# Designing a minibinder against ClpS

The target is the ATP-dependent Clp protease adapter protein ClpS from Bacteria, and the binder is a 94-residue minibinder.

Target sequence: MSSTDLDRSPHFTPNTTLDESPESVSKKPSLYDVIMLNDDYTPMDFVTKILQTIFHLSEFDSQQLMMTIHTEGQGHCGTYSFDVANTKILEVKEAAQKEGHPLQCKLNPAESDDE

Starting binder sequence: SDARERLEAEIEALIAMFEILLRAALRRARRQGSLEEKLAALRRRFGTISRYMESKVAKAVAEAGFEGEAEEIQEEAKRVREEIYERLLRELLQ

Backbone model:
């Protein structure tokens, strides 16, 4: 029993509560949405290729998302930790710049489980 | 005639998709400032979406085995896309 725990897993309170959670009344995002933005110039086949190769969507899901990006102005490519999401955005930017396309993504805090 | 019917259905779906995409482009064009900017935005999207549809029609024709009719099929699809564009252009000008 090297790890008898301990610990009062659940919570602590200011009277004997755990310190960090009660002080943070708002939720902190641990995950981020990568949102691909529509533009008038990037070929639509390039978009589906990026969605398949960088975001690992199926061919069908990539086509559906490309349609959504086109019709709604943007689309959700995936949800990742901050570092992974930023890596994905950089990969998209790099691939697009290599072929001369203005395709871009943005990073949004993911919706927390409160809603 | 399975292959022909599949091809015709796929082309109809591509034309429906074209109109959906161009209507979204129309909505965005209405937000531009000047009429000249609105017209340029819609024309640019018409070009981008049309190139995509031409590629998809060409693939569908080849996969269905109707390459000998590809030019005629593309011209018909192009006429339909142009008719849709003219209709949406009139809507933008209202």
């Amino acid at each position: 029993m090297s790890s008898t725990d301990l610990d009062r897993s659940p919570h602590f309170t200011p009277n004997t509560t755990l310190d960090e959670s009660p002080e943070s009344v708002s939720k902190k995002p641990s995950l981020y949405d990568v949102i691909m933005l529509n533009d008038d110039y990037t070929p639509m086949d390039f978009v589906t290729k990026i969605l398949q190769t960088i975001f690992h969507l199926s061919e069908f899901d990539s086509q559906q998302l490309m349609m959504t990006i086109h019709t709604e102005g943007q689309g959700h490519c995936g949800t990742y930790s901050f570092d992974v999401a930023n890596t994905k955005i950089l990969e998209v930017k790099e691939a697009a710049q290599k072929e001369g396309h203005p395709l871009q993504c943005k990073l949004n805090p993911a919706e927390s489980d409160d809603e | 005639s399975d292959a022909r019917e599949r091809l015709e259905a796929e082309i109809e779906a591509l034309i429906a998709m074209f109109e959906i995409l161009l209507r979204a482009a129309l909505r965005r064009a209405r937000r531009q400032g000047s009429l000249e900017e609105k017209l340029a935005a819609l024309r640019r999207r018409f070009g981008t979406i049309s190139r995509y549809m031409e590629s998809k029609v060409a693939k569908a024709v080849a996969e269905a085995g109707f390459e000998g009719e590809a030019e005629e099929i593309q011209e018909e699809a192009k006429r339909v896309r142009e008719e849709i564009y003219e209709r949406l252009l009139r809507e933008l000008l209202q």

Every structure and every outcome below is computed, and nothing here rests on a binding measurement.

## 1. T48N

The first mutant carries one mutation, T48N, on the binder's second helix. It is superior to the starting design by the score. T48 makes a side-chain H-bond to the backbone of the target's D40, in the loop that leads into a helix at M44. N48 keeps that bond and adds one to the backbone of T42. The likely reason is that the amide of asparagine offers more hydrogen-bonding capacity than a single hydroxyl. N48 joins the working design.

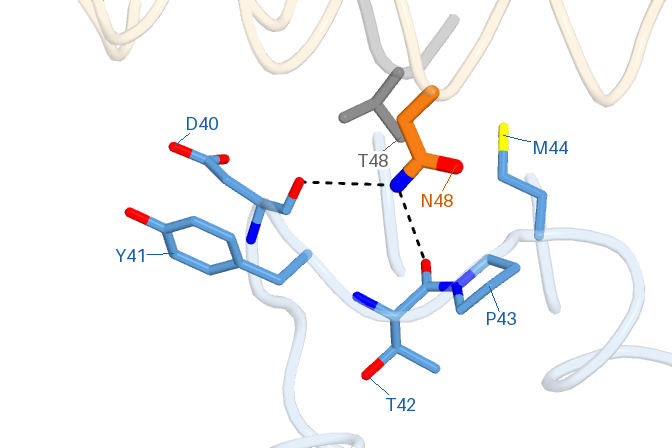
Close-up of T48N, with the old side chain in gray, the new one in orange and target residues D40, Y41, T42, P43 and M44 in blue. These views use one predicted model apiece and draw its polar contacts as dashes; the text follows the consensus of the predictions, so the two can differ.

## 2. R27E + R28H + Y52F

Two mutations fall on helix 1 and one on helix 2, and together they make a mutant superior to the working design by the score. Y52 lies against the target's M44, D45 and M66, and F52 keeps all three contacts. R28 gives up a side-chain H-bond to the backbone of H70, leaving H28 with only a light touch on D40. E27 has no lasting contact, where R27 only brushed T71. Nearby, the binder's R45 loses its H-bonds to H70 and the D39 backbone. The gain therefore comes despite fewer polar contacts. Phenylalanine, lacking the hydroxyl, may suit the two methionines better, but the three mutations are not separated. All three are carried forward.

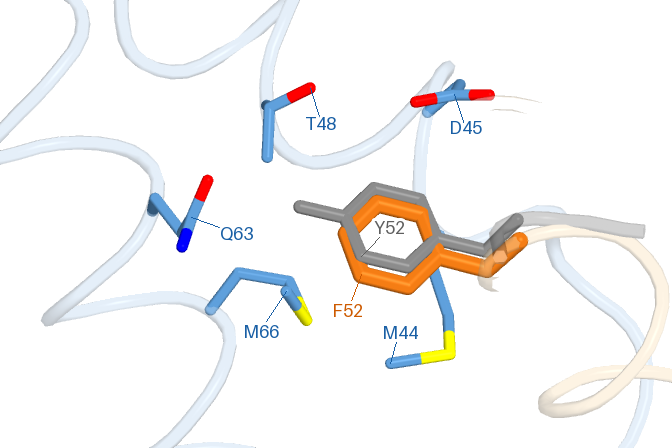
Close-up of Y52F with target residues M44, D45, T48, Q63 and M66.

## 3. E27R + I49T + A62E

This mutant is inferior by the score, so the working design stands. I49, on helix 2, rests against the target's M44, and T49 still does. R27 regains the faint contact with T71, while position 62 touches nothing before or after. The most plausible cost is at 49, where threonine offers a smaller, more polar surface to a greasy methionine. That is an inference, since the mutations arrive together.

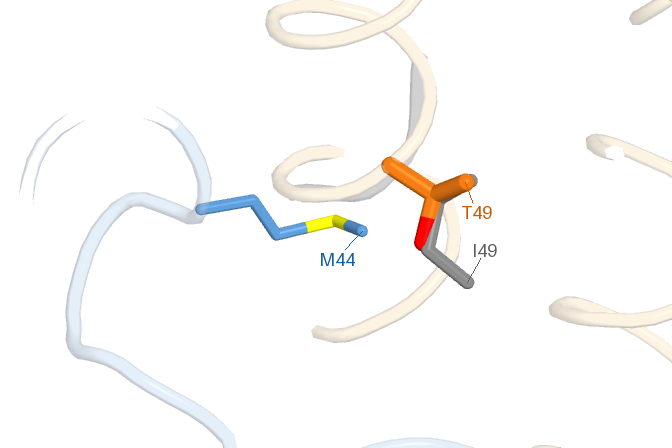
Close-up of I49T with target residue M44.

## 4. I20E

Here a single mutation on helix 1 is tested alone, and the mutant is inferior to the working design by the score. I20 sits at the edge of the interface, lightly touching the target's M67 and T71, and E20 touches the same two residues. With the contacts unchanged, the chemistry is the likelier explanation: a negative charge gains little beside a methionine. I20 stays.

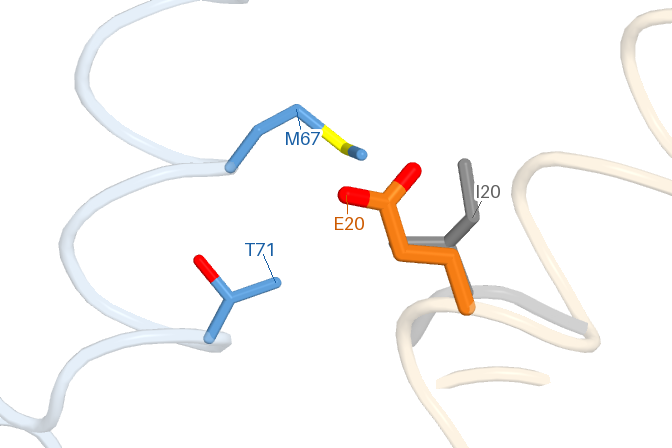
Close-up of I20E with target residues M67 and T71.

## 5. I20E + A24R + N48Q

With two more mutations beside I20E, the mutant is far inferior by the score. Q48 actually collects more contacts than N48: H-bonds to the backbone of D39 and T42, plus packing against D40 and M44. R24 still lies against T71, as A24 does. On the other side of the ledger, E20 loses its light contacts and the binder's I49 comes away from M44. I20E alone costs less than this, so the further loss comes with A24R, N48Q or both. One possibility is that the longer side chains disturb the fit around them. The working design is unchanged.

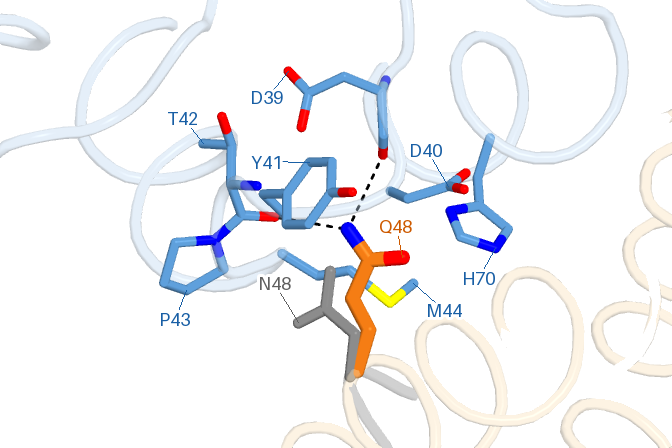
Close-up of N48Q with target residues D39, D40, Y41, T42, P43, M44 and H70.

## 6. L21Y + A24L + F52L

All three mutations swap one largely hydrophobic side chain for another, and the mutant is far inferior by the score. In the working design L21 covers the target's M44, M67 and H70, A24 sits on T71, and F52 lies on M44, D45 and M66. For the mutant the model finds no binding arrangement it can trust, so its new contacts cannot be read. Hydrophobicity alone seems not to be enough; size and shape probably matter too. Which change does the damage is unknown, and none is kept.

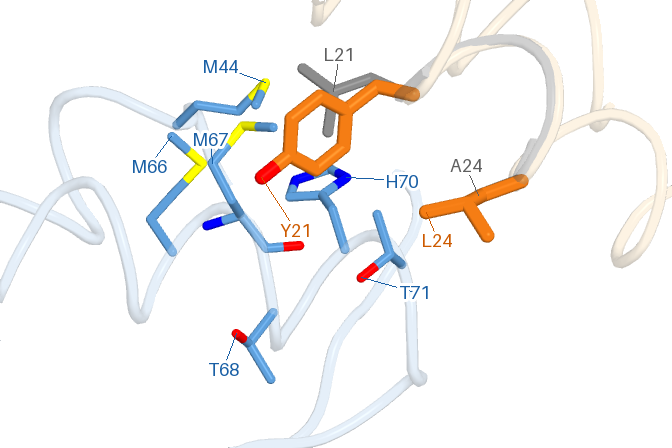
Close-up of L21Y and A24L, the mutant laid onto the earlier design's pose, with target residues M44, M66, M67, T68, H70 and T71.

## 7. H28R + K56V + A77V

This mutant is far inferior to the working design by the score. R28 touches the target's N38 and D40 only in passing, little more than H28 does with D40. At position 56 on helix 2, lysine's slight contact with D45 and Q63 shrinks to Q63 alone. Position 77, on helix 3, is away from the target throughout, and R45 even regains an H-bond to H70. Losing a positive charge near D45 may contribute, but contacts this small do not account for so large a drop. The working design keeps H28, K56 and A77.

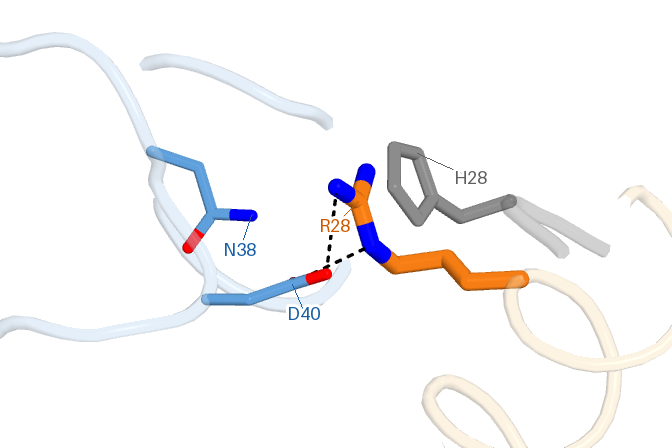
Close-up of H28R with target residues N38 and D40.

## 8. M17F + S55R + K59R

By the score, this mutant is far inferior. On paper its direct contacts hold up: F17 still packs against the target's M67, R59 keeps the salt bridge that K59 makes with E59, and R55 replaces the H-bond between S55 and D45 with a salt bridge. The loss shows up elsewhere, as the binder's L21 no longer packs against M44 and M67. Perhaps the bulkier side chains shift the helices enough to cost that hydrophobic contact. The mutations are not carried forward.

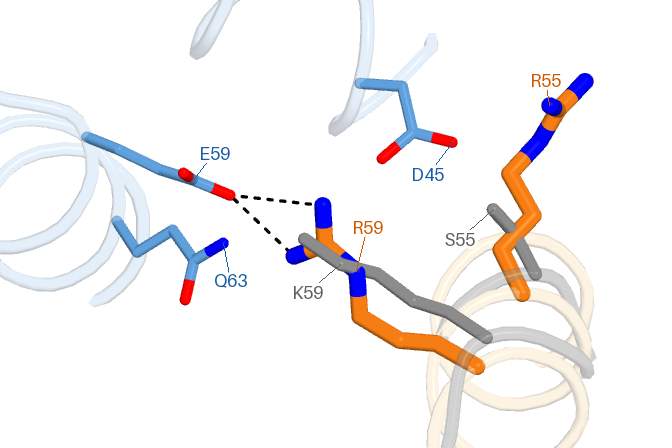
Close-up of S55R and K59R with target residues D45, E59 and Q63.

## 9. R44M + F52W + K56R

This helix 2 mutant is inferior by the score. R44 packs on the target's D40 and Y41, forms a salt bridge with D40 and an H-bond to Y41; M44 on the binder retains only the packing. W52 stays against the target's M44 and M66 but trades D45 for Q63. R56 gains a salt bridge with E59, while R45 loses its packing on D40. The new ion pair evidently does not make up the difference, and the plainest candidate for the cost is the missing positive charge opposite D40. The working design remains as it was.

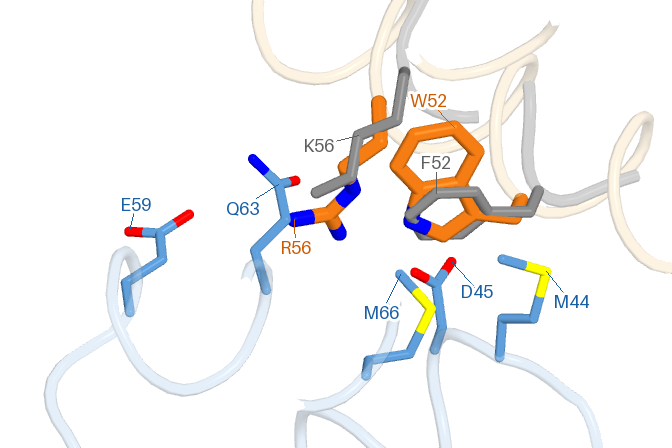
Close-up of F52W and K56R with target residues M44, D45, E59, Q63 and M66.

## 10. L21K + A41G + R44H

Far inferior by the score, this mutant changes one residue on helix 1 and two on helix 2. L21 covers the target's M44, M67 and H70, A41 grazes D40, and R44 holds D40 and Y41. No dependable pose emerges for the mutant, so the replacements cannot be judged by their contacts. Lysine is a poor match for a methionine-lined surface, which may be a large part of the problem, though the other two mutations could share it. L21, A41 and R44 all stay.

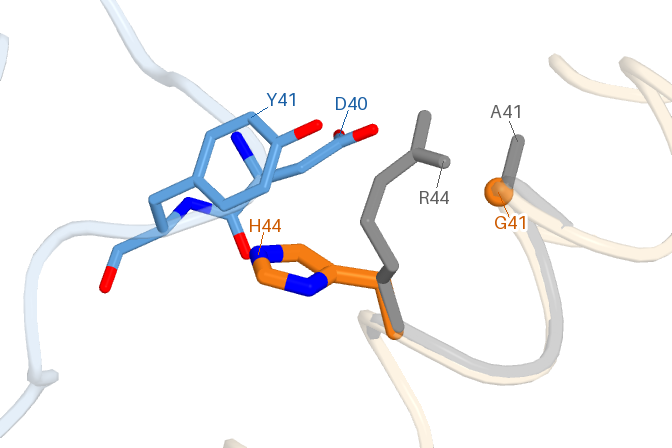
Close-up of R44H and A41G, the mutant laid onto the earlier design's pose, with target residues D40 and Y41.

## 11. E27R + Q32L + K56Q

This mutant is superior to the working design by the score. Q56 lightly touches the target's D45 and Q63, just as K56 does. R27 returns to its faint contact with T71, and position 32, in the loop after helix 1, meets no target residue in either form. The contacts do not explain the gain, and the mutations cannot be ranked against each other. All three enter the working design, which now has R27, L32 and Q56.

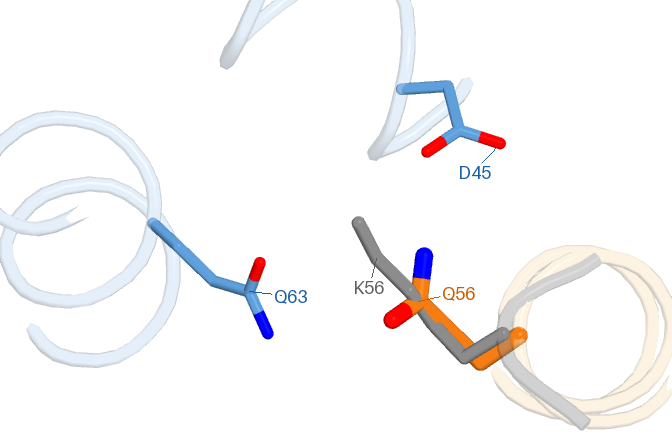
Close-up of K56Q with target residues D45 and Q63.

## 12. A41K + S55F + Q56E

Measured against the updated working design, this mutant is far inferior by the score. Two positions gain contacts: K41 forms a salt bridge with the target's D40, and E56 an H-bond to Q63. N48 also picks up an H-bond to the backbone of M44. F55, however, loses the H-bond that S55 makes to D45 and finds nothing in its place. A bulky, nonpolar ring near an acidic residue is a reasonable suspect, though not an isolated one. The working design is kept.

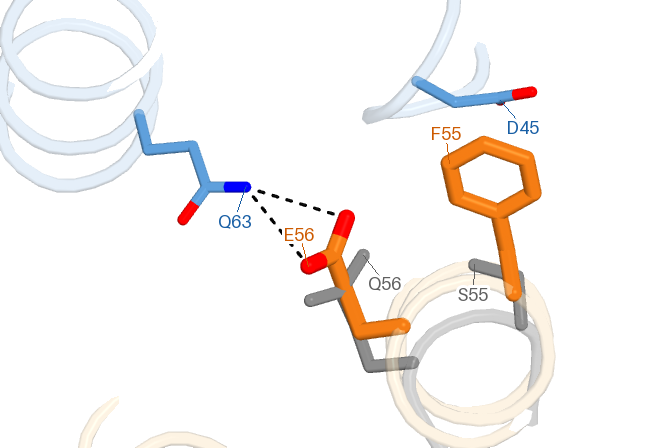
Close-up of Q56E and S55F with target residues D45 and Q63.

## 13. H28R + I49T + Q74N

This mutant is far inferior by the score, even though it looks richer in contacts. R28 forms a salt bridge with the target's D40 and an H-bond to the backbone of H70, I20 packs on M67, and R45 gains H-bonds to H70 and the D39 backbone. T49 still rests on M44, and position 74 is clear of the target. Against that, R44 loses its salt bridge with D40. Two arginines may be competing for one acid, but that hardly explains the size of the drop. Nothing is carried forward.

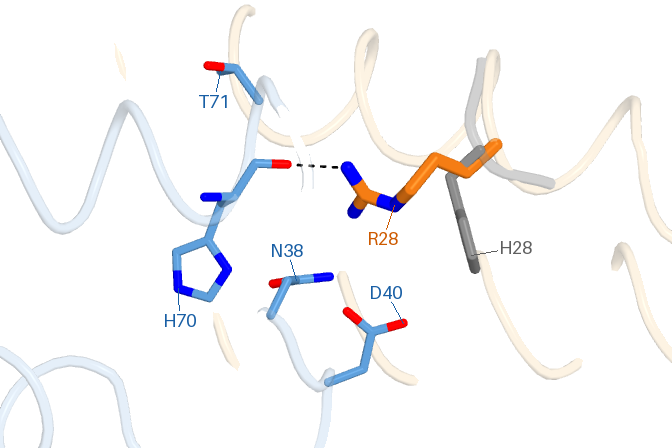
Close-up of H28R with target residues N38, D40, H70 and T71.

## 14. A24F + R45I + N48Y

Three contact residues change at once, and the mutant is far inferior by the score. A24 packs on the target's T71, R45 pairs with D40, and N48 bonds to the backbone of T42. The mutant's pose is too uncertain to say what replaces these. I45 cannot pair with D40, and that lost charge is probably part of the cost, alongside two much larger side chains. The working design is unaffected.

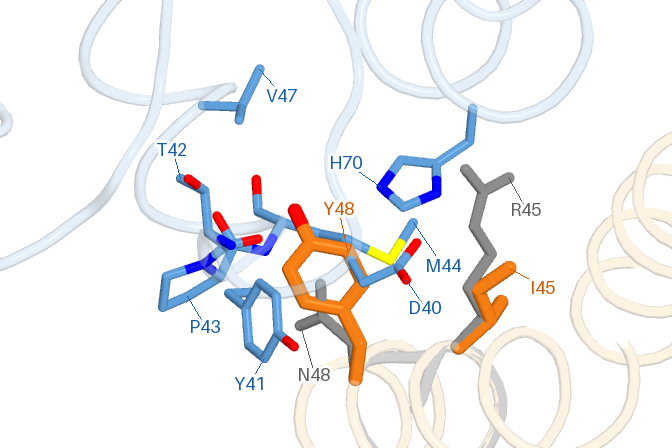
Close-up of N48Y and R45I, the mutant laid onto the earlier design's pose, with target residues D40, Y41, T42, P43, M44, V47 and H70.

## 15. A24G

Tested alone, this helix 1 mutation gives a mutant inferior to the working design by the score. A24 packs on the target's T71, and G24 hardly reaches it. Removing the methyl group plausibly removes the contact, and glycine also tends to loosen a helix. A24 stays.

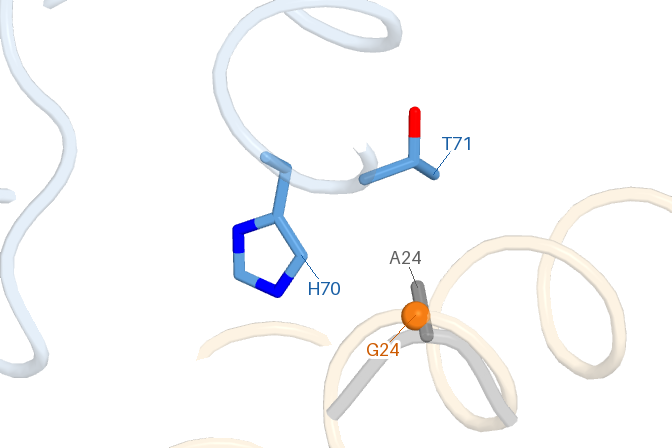
Close-up of A24G with target residues H70 and T71.

## 16. A24G + R45K + K59R

Adding two charge-preserving mutations to A24G gives a mutant that is far inferior by the score. K45 gathers more contacts than R45: it keeps D40 and adds H-bonds to N38, H70 and the D39 backbone. R59, by contrast, loses the salt bridge that K59 makes with the target's E59. A24G alone costs less, so the extra loss comes with R45K, K59R or both, and the broken ion pair is one plausible source. The working design stays in place.

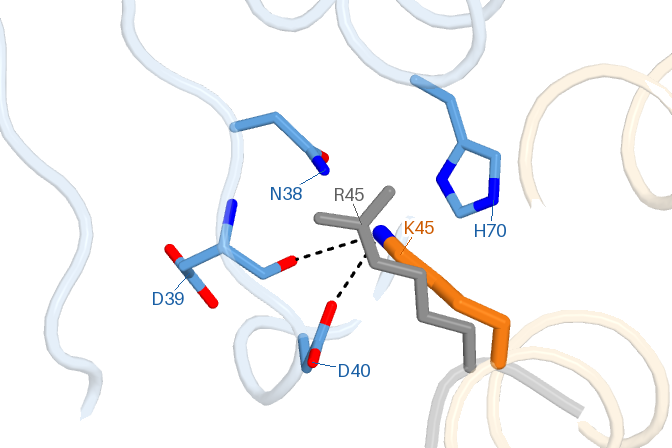
Close-up of R45K with target residues N38, D39, D40 and H70.

## The final design

The best design overall is the working design from mutant 11. It differs from the start by R28H, Q32L, T48N, Y52F and K56Q, and is far superior to it by the score, with a confidently predicted interface.

Final binder sequence: SDARERLEAEIEALIAMFEILLRAALRHARRLGSLEEKLAALRRRFGNISRFMESQVAKAVAEAGFEGEAEEIQEEAKRVREEIYERLLRELLQ

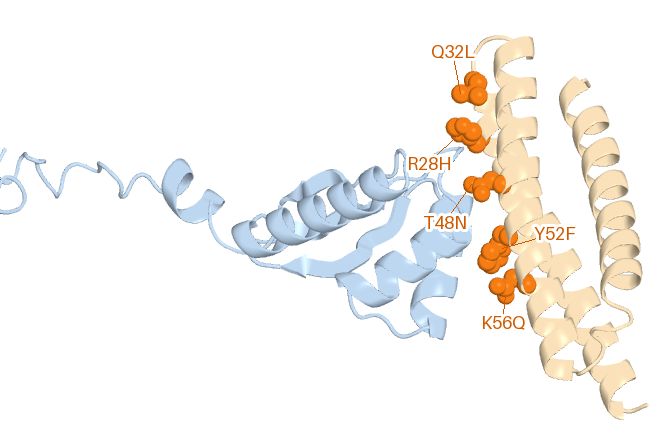
The whole final complex, target in pale blue and binder in pale orange, with the side chains that differ from the start as orange spheres.

## What ClpS wants from a binder

The predictions favor a hydrophobic core facing the target's M44, M66 and M67. On the binder, M17, L21, I49 and F52 supply it, with I20 at its edge. Glutamate at 20 is unfavorable even alone. Tyrosine or lysine at 21, threonine at 49, and leucine or tryptophan at 52 all appear only in inferior mutants, though always in company.

Position 24, facing T71, calls for a small side chain, but not too small: glycine alone is inferior, and arginine, leucine and phenylalanine each occur in far inferior combinations.

Around the acidic D40, arginine is favored at 44 and 45. Every replacement tried there comes in an inferior mutant, including the conservative R45K, but never by itself. At 48, asparagine bonding to the loop backbone has the clearest support, since T48N is superior alone; the larger glutamine and tyrosine fare badly in combinations.

Farther along helix 2, the predictions favor S55 beside D45 and K59 opposite E59, again with evidence only from combined mutations. Histidine at 28 and glutamine at 56 arrive in superior mutants, yet their own shares are unknown.

The broadest caution is about counting contacts: several mutants gain H-bonds or salt bridges and are still far inferior. The predictions favor keeping the hydrophobic core and the arginine pair intact over adding new polar contacts at their expense.